# Substitutions in an antibody Fv against a bacterial CENP-V/GFA domain-containing protein

Our target is a bacterial CENP-V/GFA domain-containing protein, whose residues carry no prefix: MTKHSASCACGALRVRLEAQPLRISLCHCEACKKRTGSAFGVAVFFDRSAAEISGPSQTFERIGESGKQIVFHFCPACGSTVFWYPEMRPDRIALALGAFGDDSGLAPEQAVHKEQQVPWVRIDLP

Our starting Fv has chains H: and L:, each numbered sequentially: VH: QVQLVQSGAEVVKPGASVKVSCKASGYTFTDAFMHWVRQAPGQGLEWIGSIFPKVGFTNYAQKFQGRATLTVDTSISTAYMELSRLRSDDTAVYYCTRQDLDLGFVLDVWGKGTTVTVSS VL: DIVMTQTPLSLSVTPGQPASISCKSSQSFVTPEALHKFSWYLQKPGQSPQSLIYKVSSRLSGVPDRFSGSGSGTDFTLKISRVEAEDVGVYYCGQGLDLTRTFGSGTKVEIK

Co-folded model of the target and the binder:
Amino acid sequence: MTKHSASCACGALRVRLEAQPLRISLCHCEACKKRTGSAFGVAVFFDRSAAEISGPSQTFERIGESGKQIVFHFCPACGSTVFWYPEMRPDRIALALGAFGDDSGLAPEQAVHKEQQVPWVRIDLP
Amino acid sequence: QVQLVQSGAEVVKPGASVKVSCKASGYTFTDAFMHWVRQAPGQGLEWIGSIFPKVGFTNYAQKFQGRATLTVDTSISTAYMELSRLRSDDTAVYYCTRQDLDLGFVLDVWGKGTTVTVSS
Amino acid sequence: DIVMTQTPLSLSVTPGQPASISCKSSQSFVTPEALHKFSWYLQKPGQSPQSLIYKVSSRLSGVPDRFSGSGSGTDFTLKISRVEAEDVGVYYCGQGLDLTRTFGSGTKVEIK
Repeated sequence: MTKHSASCACGALRVRLEAQPLRISLCHCEACKKRTGSAFGVAVFFDRSAAEISGPSQTFERIGESGKQIVFHFCPACGSTVFWYPEMRPDRIALALGAFGDDSGLAPEQAVHKEQQVPWVRIDLP
Repeated sequence: QVQLVQSGAEVVKPGASVKVSCKASGYTFTDAFMHWVRQAPGQGLEWIGSIFPKVGFTNYAQKFQGRATLTVDTSISTAYMELSRLRSDDTAVYYCTRQDLDLGFVLDVWGKGTTVTVSS
Repeated sequence: DIVMTQTPLSLSVTPGQPASISCKSSQSFVTPEALHKFSWYLQKPGQSPQSLIYKVSSRLSGVPDRFSGSGSGTDFTLKISRVEAEDVGVYYCGQGLDLTRTFGSGTKVEIK
């Protein structure tokens, strides 16, 4: 059974998962860039039932492309967004790749919204 | 083994402040929340607040906002709860208790309590 | 503030007989993740509280299997299949749904 651990920067908000990721996607859209303060966002998707969440979170809601809400959970102690629930898949949980740490072995396998890719970014997908 | 060792009993006058200490051992002090809970004589449990030592993040019950102050000294693995403007109904046993984030939200280890008596 | 209402307030049980304690929340534990935030505690006479059950139904290490927890939504139950002398004390439910905590008023369990 593969075990994964994700956390916010300060460690107060944590998610443990005993499952394989369903998908790892890199997104070049404006919303993901603004949310992360980076050139792109990377989401790791799991079955929601596999997630054990501990510690405090606060939420921020926005309307996604389908017109439904996306609820992002961030640590109130340090501000890191750790997880959210995809708007069209109530059975899934999405986590920020960066929350897993550098030694997770997790890498994106697809990229979306490539038309919005920042020109200096180069992505080596398998 | 995890231990929470609290400071000794206090007798204080109305209007004064009290500061209770809680020294932790047996775990990484900065990796868990510390909570404070009190129990007045013959009464139930009343949550005061929590602190995450790594960054000093605090939350307080609304009843205690402005009167309770939670702090830590990470160099000696010690948490403190200070309660100001004491009244006779603040007489209680004050517990520190740990939230082990690996067990979610449960308060899994409790100190033995510090009796604070507010008496004129 | 989220109110946790326990019933009964006291319980007198013949040794070896079952006991059941109810806890009702003023706010629903809507999601599976919210259910992780419900716990049971026991305070034996003259002692500090100790944790019994976390995540509604998971026993902490060393807690006998005669203790079981269940529930969802607003309604939660702690059952003791056979009450023993060492089970005497006050039982509290607790919630952590927001950044704060509240406890039930307590249920005192005594032996007849």

Every structure and binding effect I describe is computed, not measured in a laboratory.

## H:Leu101Phe

We begin with the starting design as our template. H:Leu101, in CDR-H3, rests against target Ala12, Arg14 and Ser54, and its backbone hydrogen-bonds to Ser54. With H:Leu101Phe, predicted binding deteriorates sharply versus the template.

The variant cannot be placed reliably on the target, so I have no new contacts to report. My guess is that a broad, rigid ring fits this spot poorly. We keep leucine.

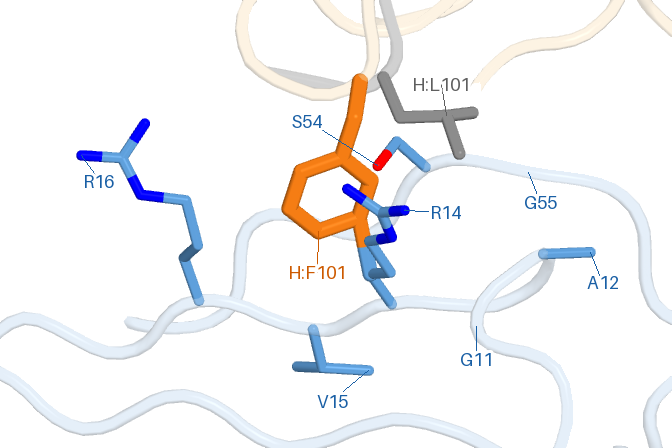
H:Leu101Phe near target Ala12, Arg14 and Ser54, with the old side chain gray, the new one orange and target residues blue. These views use one predicted model apiece and draw its polar contacts as dashes; the description keeps to bonds found in a majority of the models.

## H:Val55Met

Over in CDR-H2, H:Val55 touches Cys10 in a target loop. Here is the call for H:Val55Met: predicted binding is down, and by a lot.

No dependable arrangement of the complex emerges. Both side chains are hydrophobic, so shape may be the issue, with compact valine fitting where the longer methionine cannot. Valine stays.

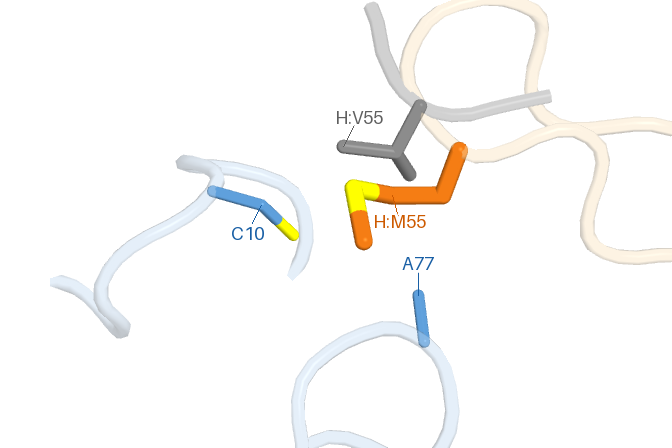
H:Val55Met with target Cys10 and Ala77.

## H:Phe33Ser + L:His36Tyr

Now take a pair. H:Phe33, in CDR-H1, lies against target Ala12 and Pro56, while L:His36, in CDR-L1, touches target Glu52. If I had to sum up the prediction for H:Phe33Ser + L:His36Tyr in a word, it'd be worse, and by a wide margin.

The binding geometry becomes uncertain. Serine may leave a hydrophobic patch uncovered, or tyrosine may crowd Glu52, but we cannot separate the two. Neither is kept.

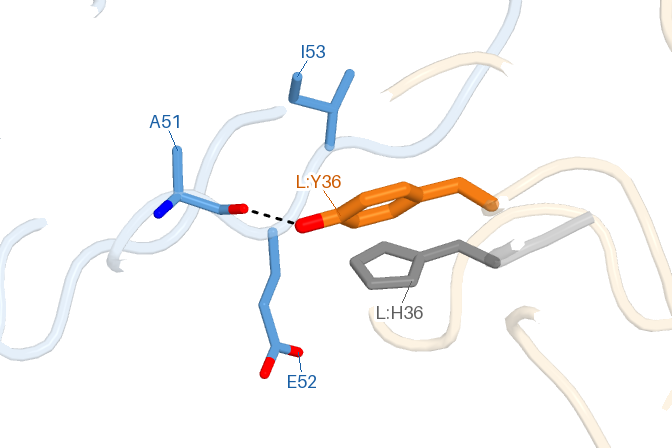
L:His36Tyr with target Ala51, Glu52 and Ile53.

## H:Phe33Leu + H:Val55Ala + L:His36Tyr + L:Leu99Ile

Recall that H:Phe33 meets target Ala12 and Pro56, H:Val55 meets Cys10, and L:His36 meets Glu52. L:Leu99, in CDR-L3, leans on Pro56 and Gln58. If the binder takes on H:Phe33Leu + H:Val55Ala + L:His36Tyr + L:Leu99Ile, its engagement with the target will likely be severely impaired.

Again we get no trustworthy placement. Tyrosine is shared with the previous variant, but trimming two hydrophobic side chains and reshaping another could be just as costly. The template stands.

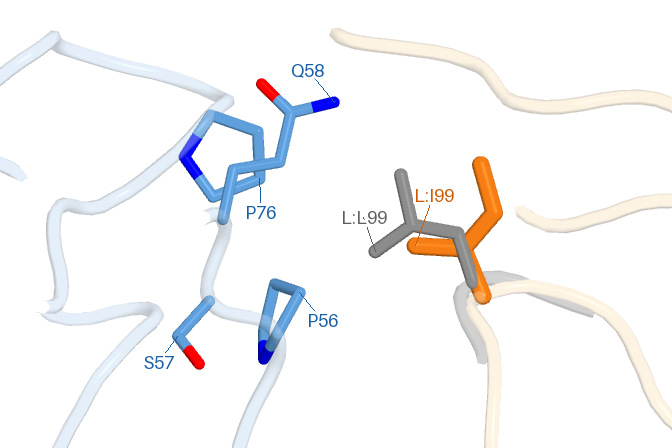
L:Leu99Ile, with the variant laid onto the template's pose, beside target Pro56, Ser57 and Gln58.

## H:Phe57Ile

The ring of H:Phe57, in CDR-H2, sits against Pro76 and Ala77 in a target loop. With H:Phe57Ile, modelled binding falls far below that of the template.

The complex is too uncertain to read contacts from. Aromatic rings often stack well on proline, and I suspect branched isoleucine cannot replace that flat face. We keep phenylalanine.

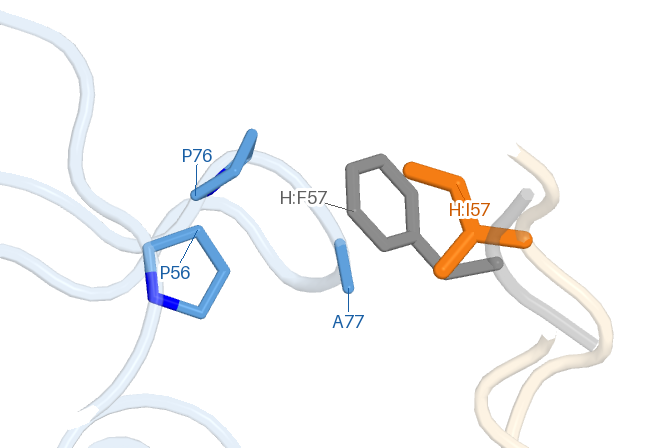
H:Phe57Ile with target Pro56, Pro76 and Ala77.

## H:Asp31Lys

H:Asp31, in CDR-H1, hydrogen-bonds through its backbone to target Arg14. Here is the call for the charge reversal H:Asp31Lys: predicted binding is about flat.

Lysine makes no consistent target contact, and H:Leu101 loses its packing against Arg14. Apparently neither the acidic side chain nor these contacts are decisive here. The template is unchanged.

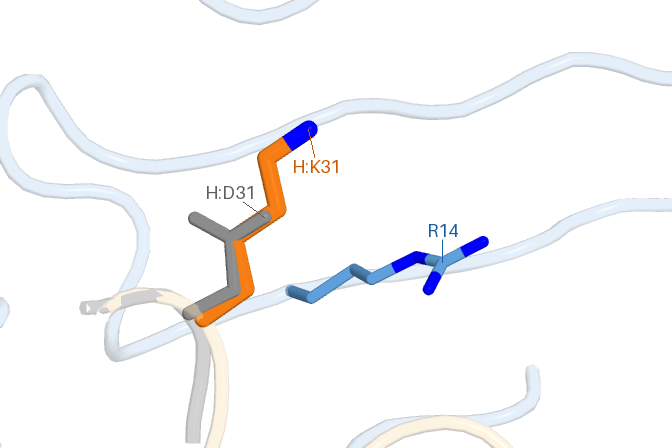
H:Asp31Lys with target Arg14.

## L:Leu99Asn

Back to L:Leu99, which rests against target Pro56 and Gln58. In a word, the prediction for L:Leu99Asn is better.

Asparagine keeps the Pro56 contact, gives up Gln58, and hydrogen-bonds to the backbone of Ser57. Elsewhere, L:Lys55 gains packing against Glu52, H:Lys54 loses it against Cys10, and H:Asp102 loses its salt bridge to Arg16. The likely benefit is that an amide satisfies a backbone group in this target loop, which leucine cannot do. This variant becomes the template.

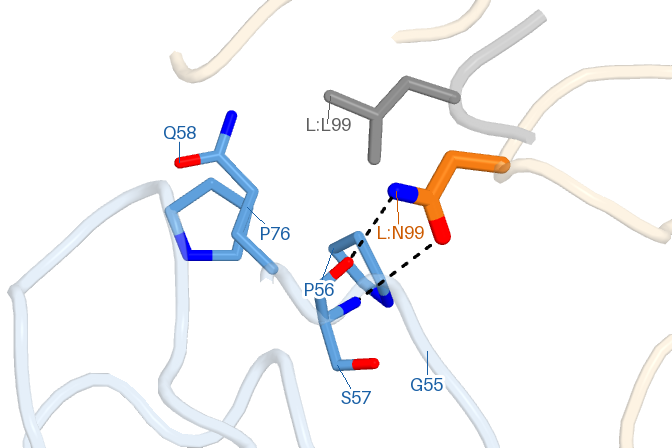
L:Leu99Asn with target Pro56, Ser57 and Gln58.

## H:Leu101Met + L:His36Gln

In this template, H:Leu101 touches target Arg14 and Ser54, with its backbone bonded to Ser54, and L:His36 touches Glu52. If the binder takes on H:Leu101Met + L:His36Gln, its engagement with the target will likely be enhanced.

Methionine retains the Arg14 contact and the backbone bond, though not the Ser54 packing. Glutamine still touches Glu52 and adds hydrogen bonds to the backbone of Ala51 and Ile53, while L:Lys55 loses its packing against Glu52. Those new bonds are a tempting explanation, and flexible methionine may fit where phenylalanine does not, but neither substitution is tested alone. Both enter the template.

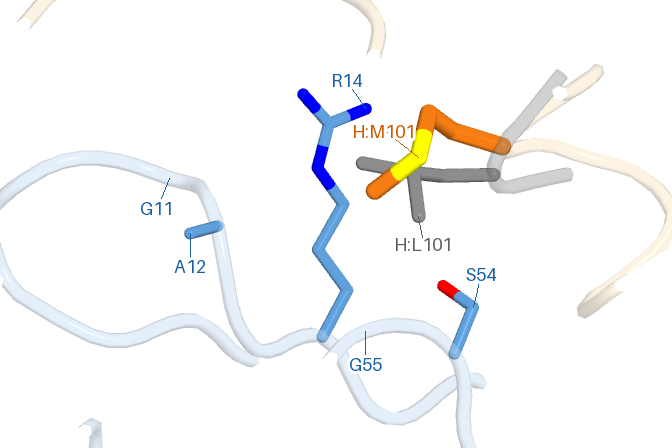
H:Leu101Met with target Ala12, Arg14 and Ser54.

## H:Phe57Tyr

H:Phe57 still lies against target Pro76 and Ala77. With H:Phe57Tyr, predicted binding holds steady versus the template.

Tyrosine touches the same residues, and elsewhere L:Gln36 loses its packing against Glu52. The ring seems to be what counts, since the hydroxyl finds no bonding partner on the target. Phenylalanine stays.

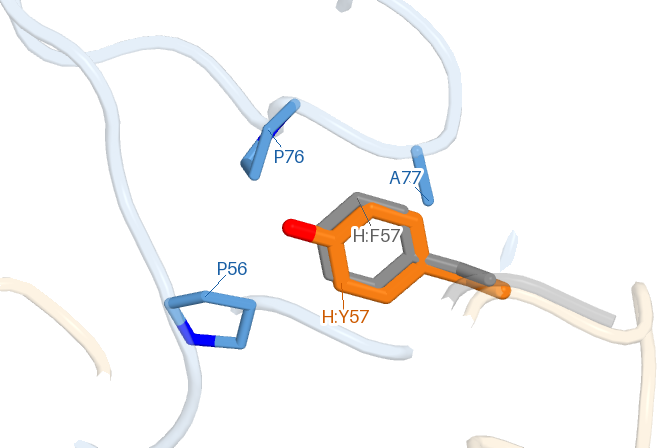
H:Phe57Tyr with target Pro56, Pro76 and Ala77.

## H:Asp31Pro

We return to H:Asp31 and its backbone hydrogen bond to target Arg14. The call for H:Asp31Pro is that computed binding is essentially flat.

The bond survives, while L:Gln36 again loses its Glu52 packing. Proline still has a backbone carbonyl to offer arginine, which may be why it is tolerated. We leave the template as it is.

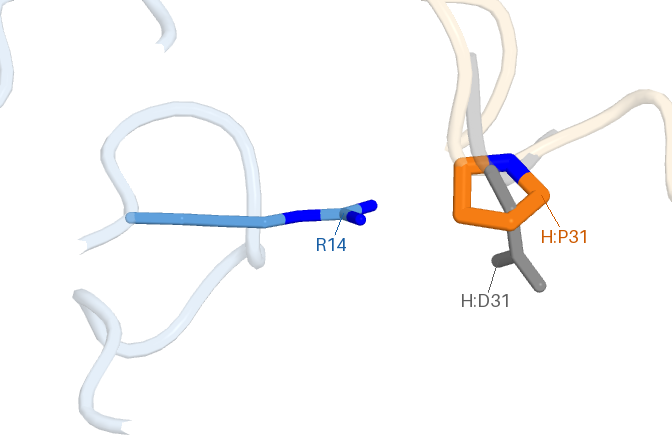
H:Asp31Pro with target Arg14.

## H:Phe105Trp

H:Phe105, in CDR-H3, covers target Ser54 and Gly55. If I had to sum up the expected effect of H:Phe105Trp in a word, it'd be neutral.

Tryptophan keeps both contacts and hydrogen-bonds to the backbone of Ile53, and H:Phe57 now reaches Pro56. The contacts don't explain why no gain follows. This substitution is not carried forward.

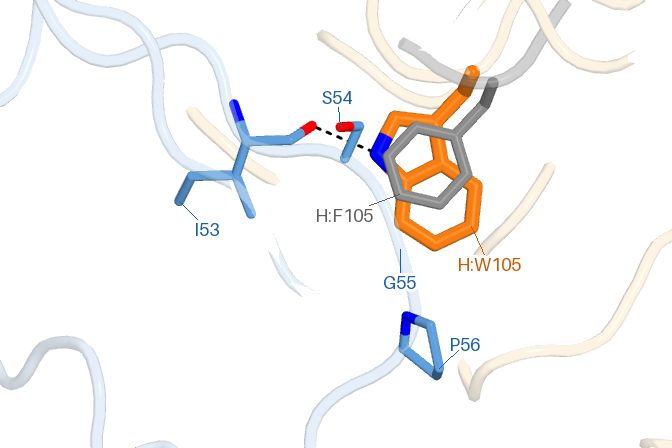
H:Phe105Trp with target Ile53, Ser54 and Gly55.

## H:Gln99Glu

Also in CDR-H3, H:Gln99 only grazes target Ser54 and Gly55. Should the binder take on H:Gln99Glu, we can expect its engagement with the target to be enhanced.

Glutamate merely brushes Gly55, so direct contacts don't account for the result. The new charge might influence the loop's conformation, but that is speculation. H:Glu99 joins the template.

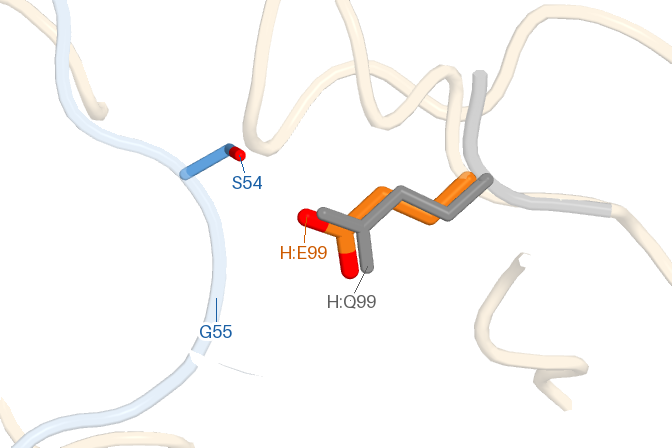
H:Gln99Glu with target Ser54 and Gly55.

## H:Asp31Pro + H:Met34Ile + H:Phe57Trp + L:Val30Asp

H:Asp31 has its backbone bond to target Arg14, and H:Phe57 meets Pro76 and Ala77. H:Met34 in CDR-H1 and L:Val30 in CDR-L1 make no lasting target contact. With H:Asp31Pro + H:Met34Ile + H:Phe57Trp + L:Val30Asp, predicted binding improves over the template.

Tryptophan spans Pro56, Pro76 and Ala77, and hydrogen-bonds to the backbone of Pro76. H:Pro31 preserves the Arg14 bond, while H:Ile34 and L:Asp30 have no regular partner on the target. The larger ring, with its NH donor, is a plausible cause, though no variant isolates it. All four substitutions go into the template.

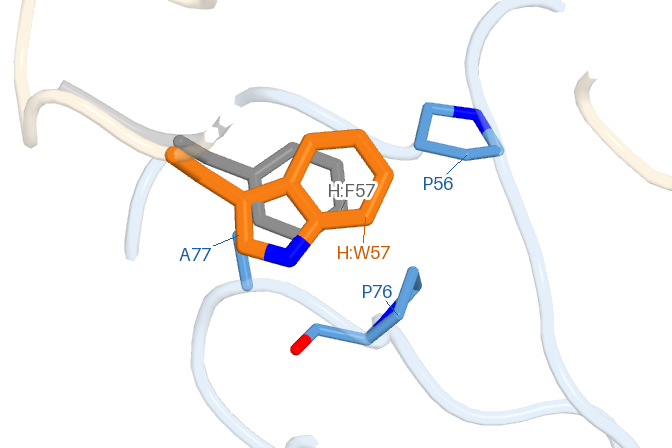
H:Phe57Trp with target Pro56, Pro76 and Ala77.

## L:Asn99Ser

L:Asn99 touches target Pro56 and hydrogen-bonds to the backbone of Ser57. Here is the call for L:Asn99Ser: predicted binding is steeply down.

Serine keeps the Pro56 contact but loses the hydrogen bond, probably because it is too short. Leucine also lacks that bond and also trails asparagine, which suggests this position needs both polarity and reach. Asparagine stays.

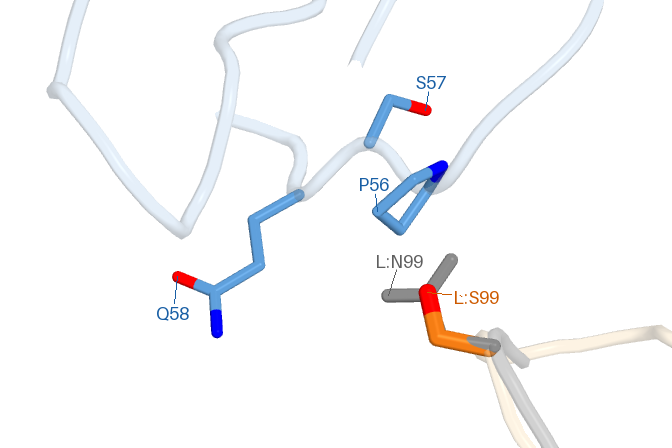
L:Asn99Ser with target Pro56, Ser57 and Gln58.

## H:Pro31Asp

H:Pro31 bonds through its backbone to target Arg14, and H:Pro31Asp restores the starting residue. My word for the predicted effect is neutral.

The backbone bond persists, H:Met101 gains packing against Ser54, and H:Lys54 loses it against Cys10. Proline therefore seems to contribute little to the gain from the four combined substitutions. The template keeps it nonetheless.

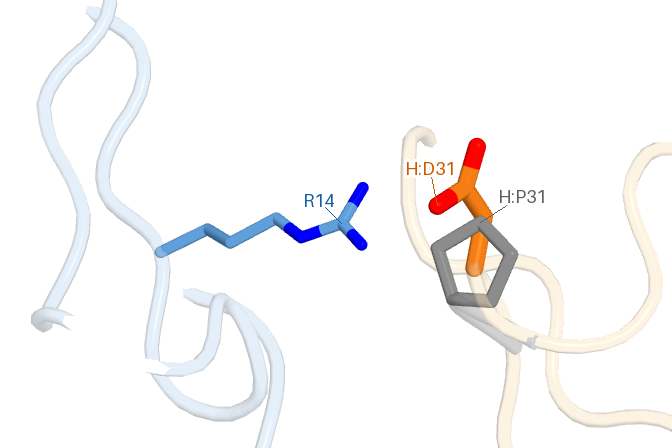
H:Pro31Asp with target Arg14.

## The combined substitutions

The best design overall carries H:Asp31Pro + H:Met34Ile + H:Phe57Trp + H:Gln99Glu + H:Leu101Met + L:Val30Asp + L:His36Gln + L:Leu99Asn. It is predicted to bind far better than the start, with a confidently modelled interface.

Here is its sequence: VH: QVQLVQSGAEVVKPGASVKVSCKASGYTFTPAFIHWVRQAPGQGLEWIGSIFPKVGWTNYAQKFQGRATLTVDTSISTAYMELSRLRSDDTAVYYCTREDMDLGFVLDVWGKGTTVTVSS VL: DIVMTQTPLSLSVTPGQPASISCKSSQSFDTPEALQKFSWYLQKPGQSPQSLIYKVSSRLSGVPDRFSGSGSGTDFTLKISRVEAEDVGVYYCGQGLDNTRTFGSGTKVEIK

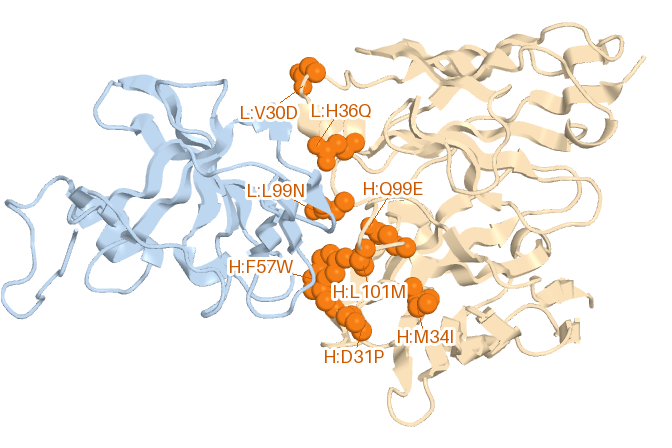
The whole final complex, with the target pale blue, the binder pale orange and side chains that differ from the start as orange spheres.

## What this target wants

So what do the predictions favor? First, amides that reach the target's backbone: L:Asn99 at Ser57, which has the clearest support, and L:Gln36 at Ala51 and Ile53. Second, aromatic faces against its prolines and small residues. That means a ring at H:57, tryptophan in the best design, along with H:Phe33 on Ala12 and Pro56, and phenylalanine or tryptophan at H:105 over Ser54 and Gly55. They also favor compact valine at H:55, leucine or methionine at H:101 beside Arg14, and, for unclear reasons, glutamate at H:99. H:31 tolerates aspartate, lysine and proline alike.

Other parts of the modelled interface are never varied, so their preferences are untested. H:Phe52 and H:Lys54 hold the Cys10 loop, L:Glu33 forms a salt bridge with Arg48 and a hydrogen bond with Tyr85, and L:Lys55 pairs with Glu52.

The predictions argue against phenylalanine at H:101, methionine at H:55, isoleucine at H:57 and serine at L:99. Smaller residues at H:33, alanine at H:55, tyrosine at L:36 and isoleucine at L:99 are suspect too, though we see them only in combinations.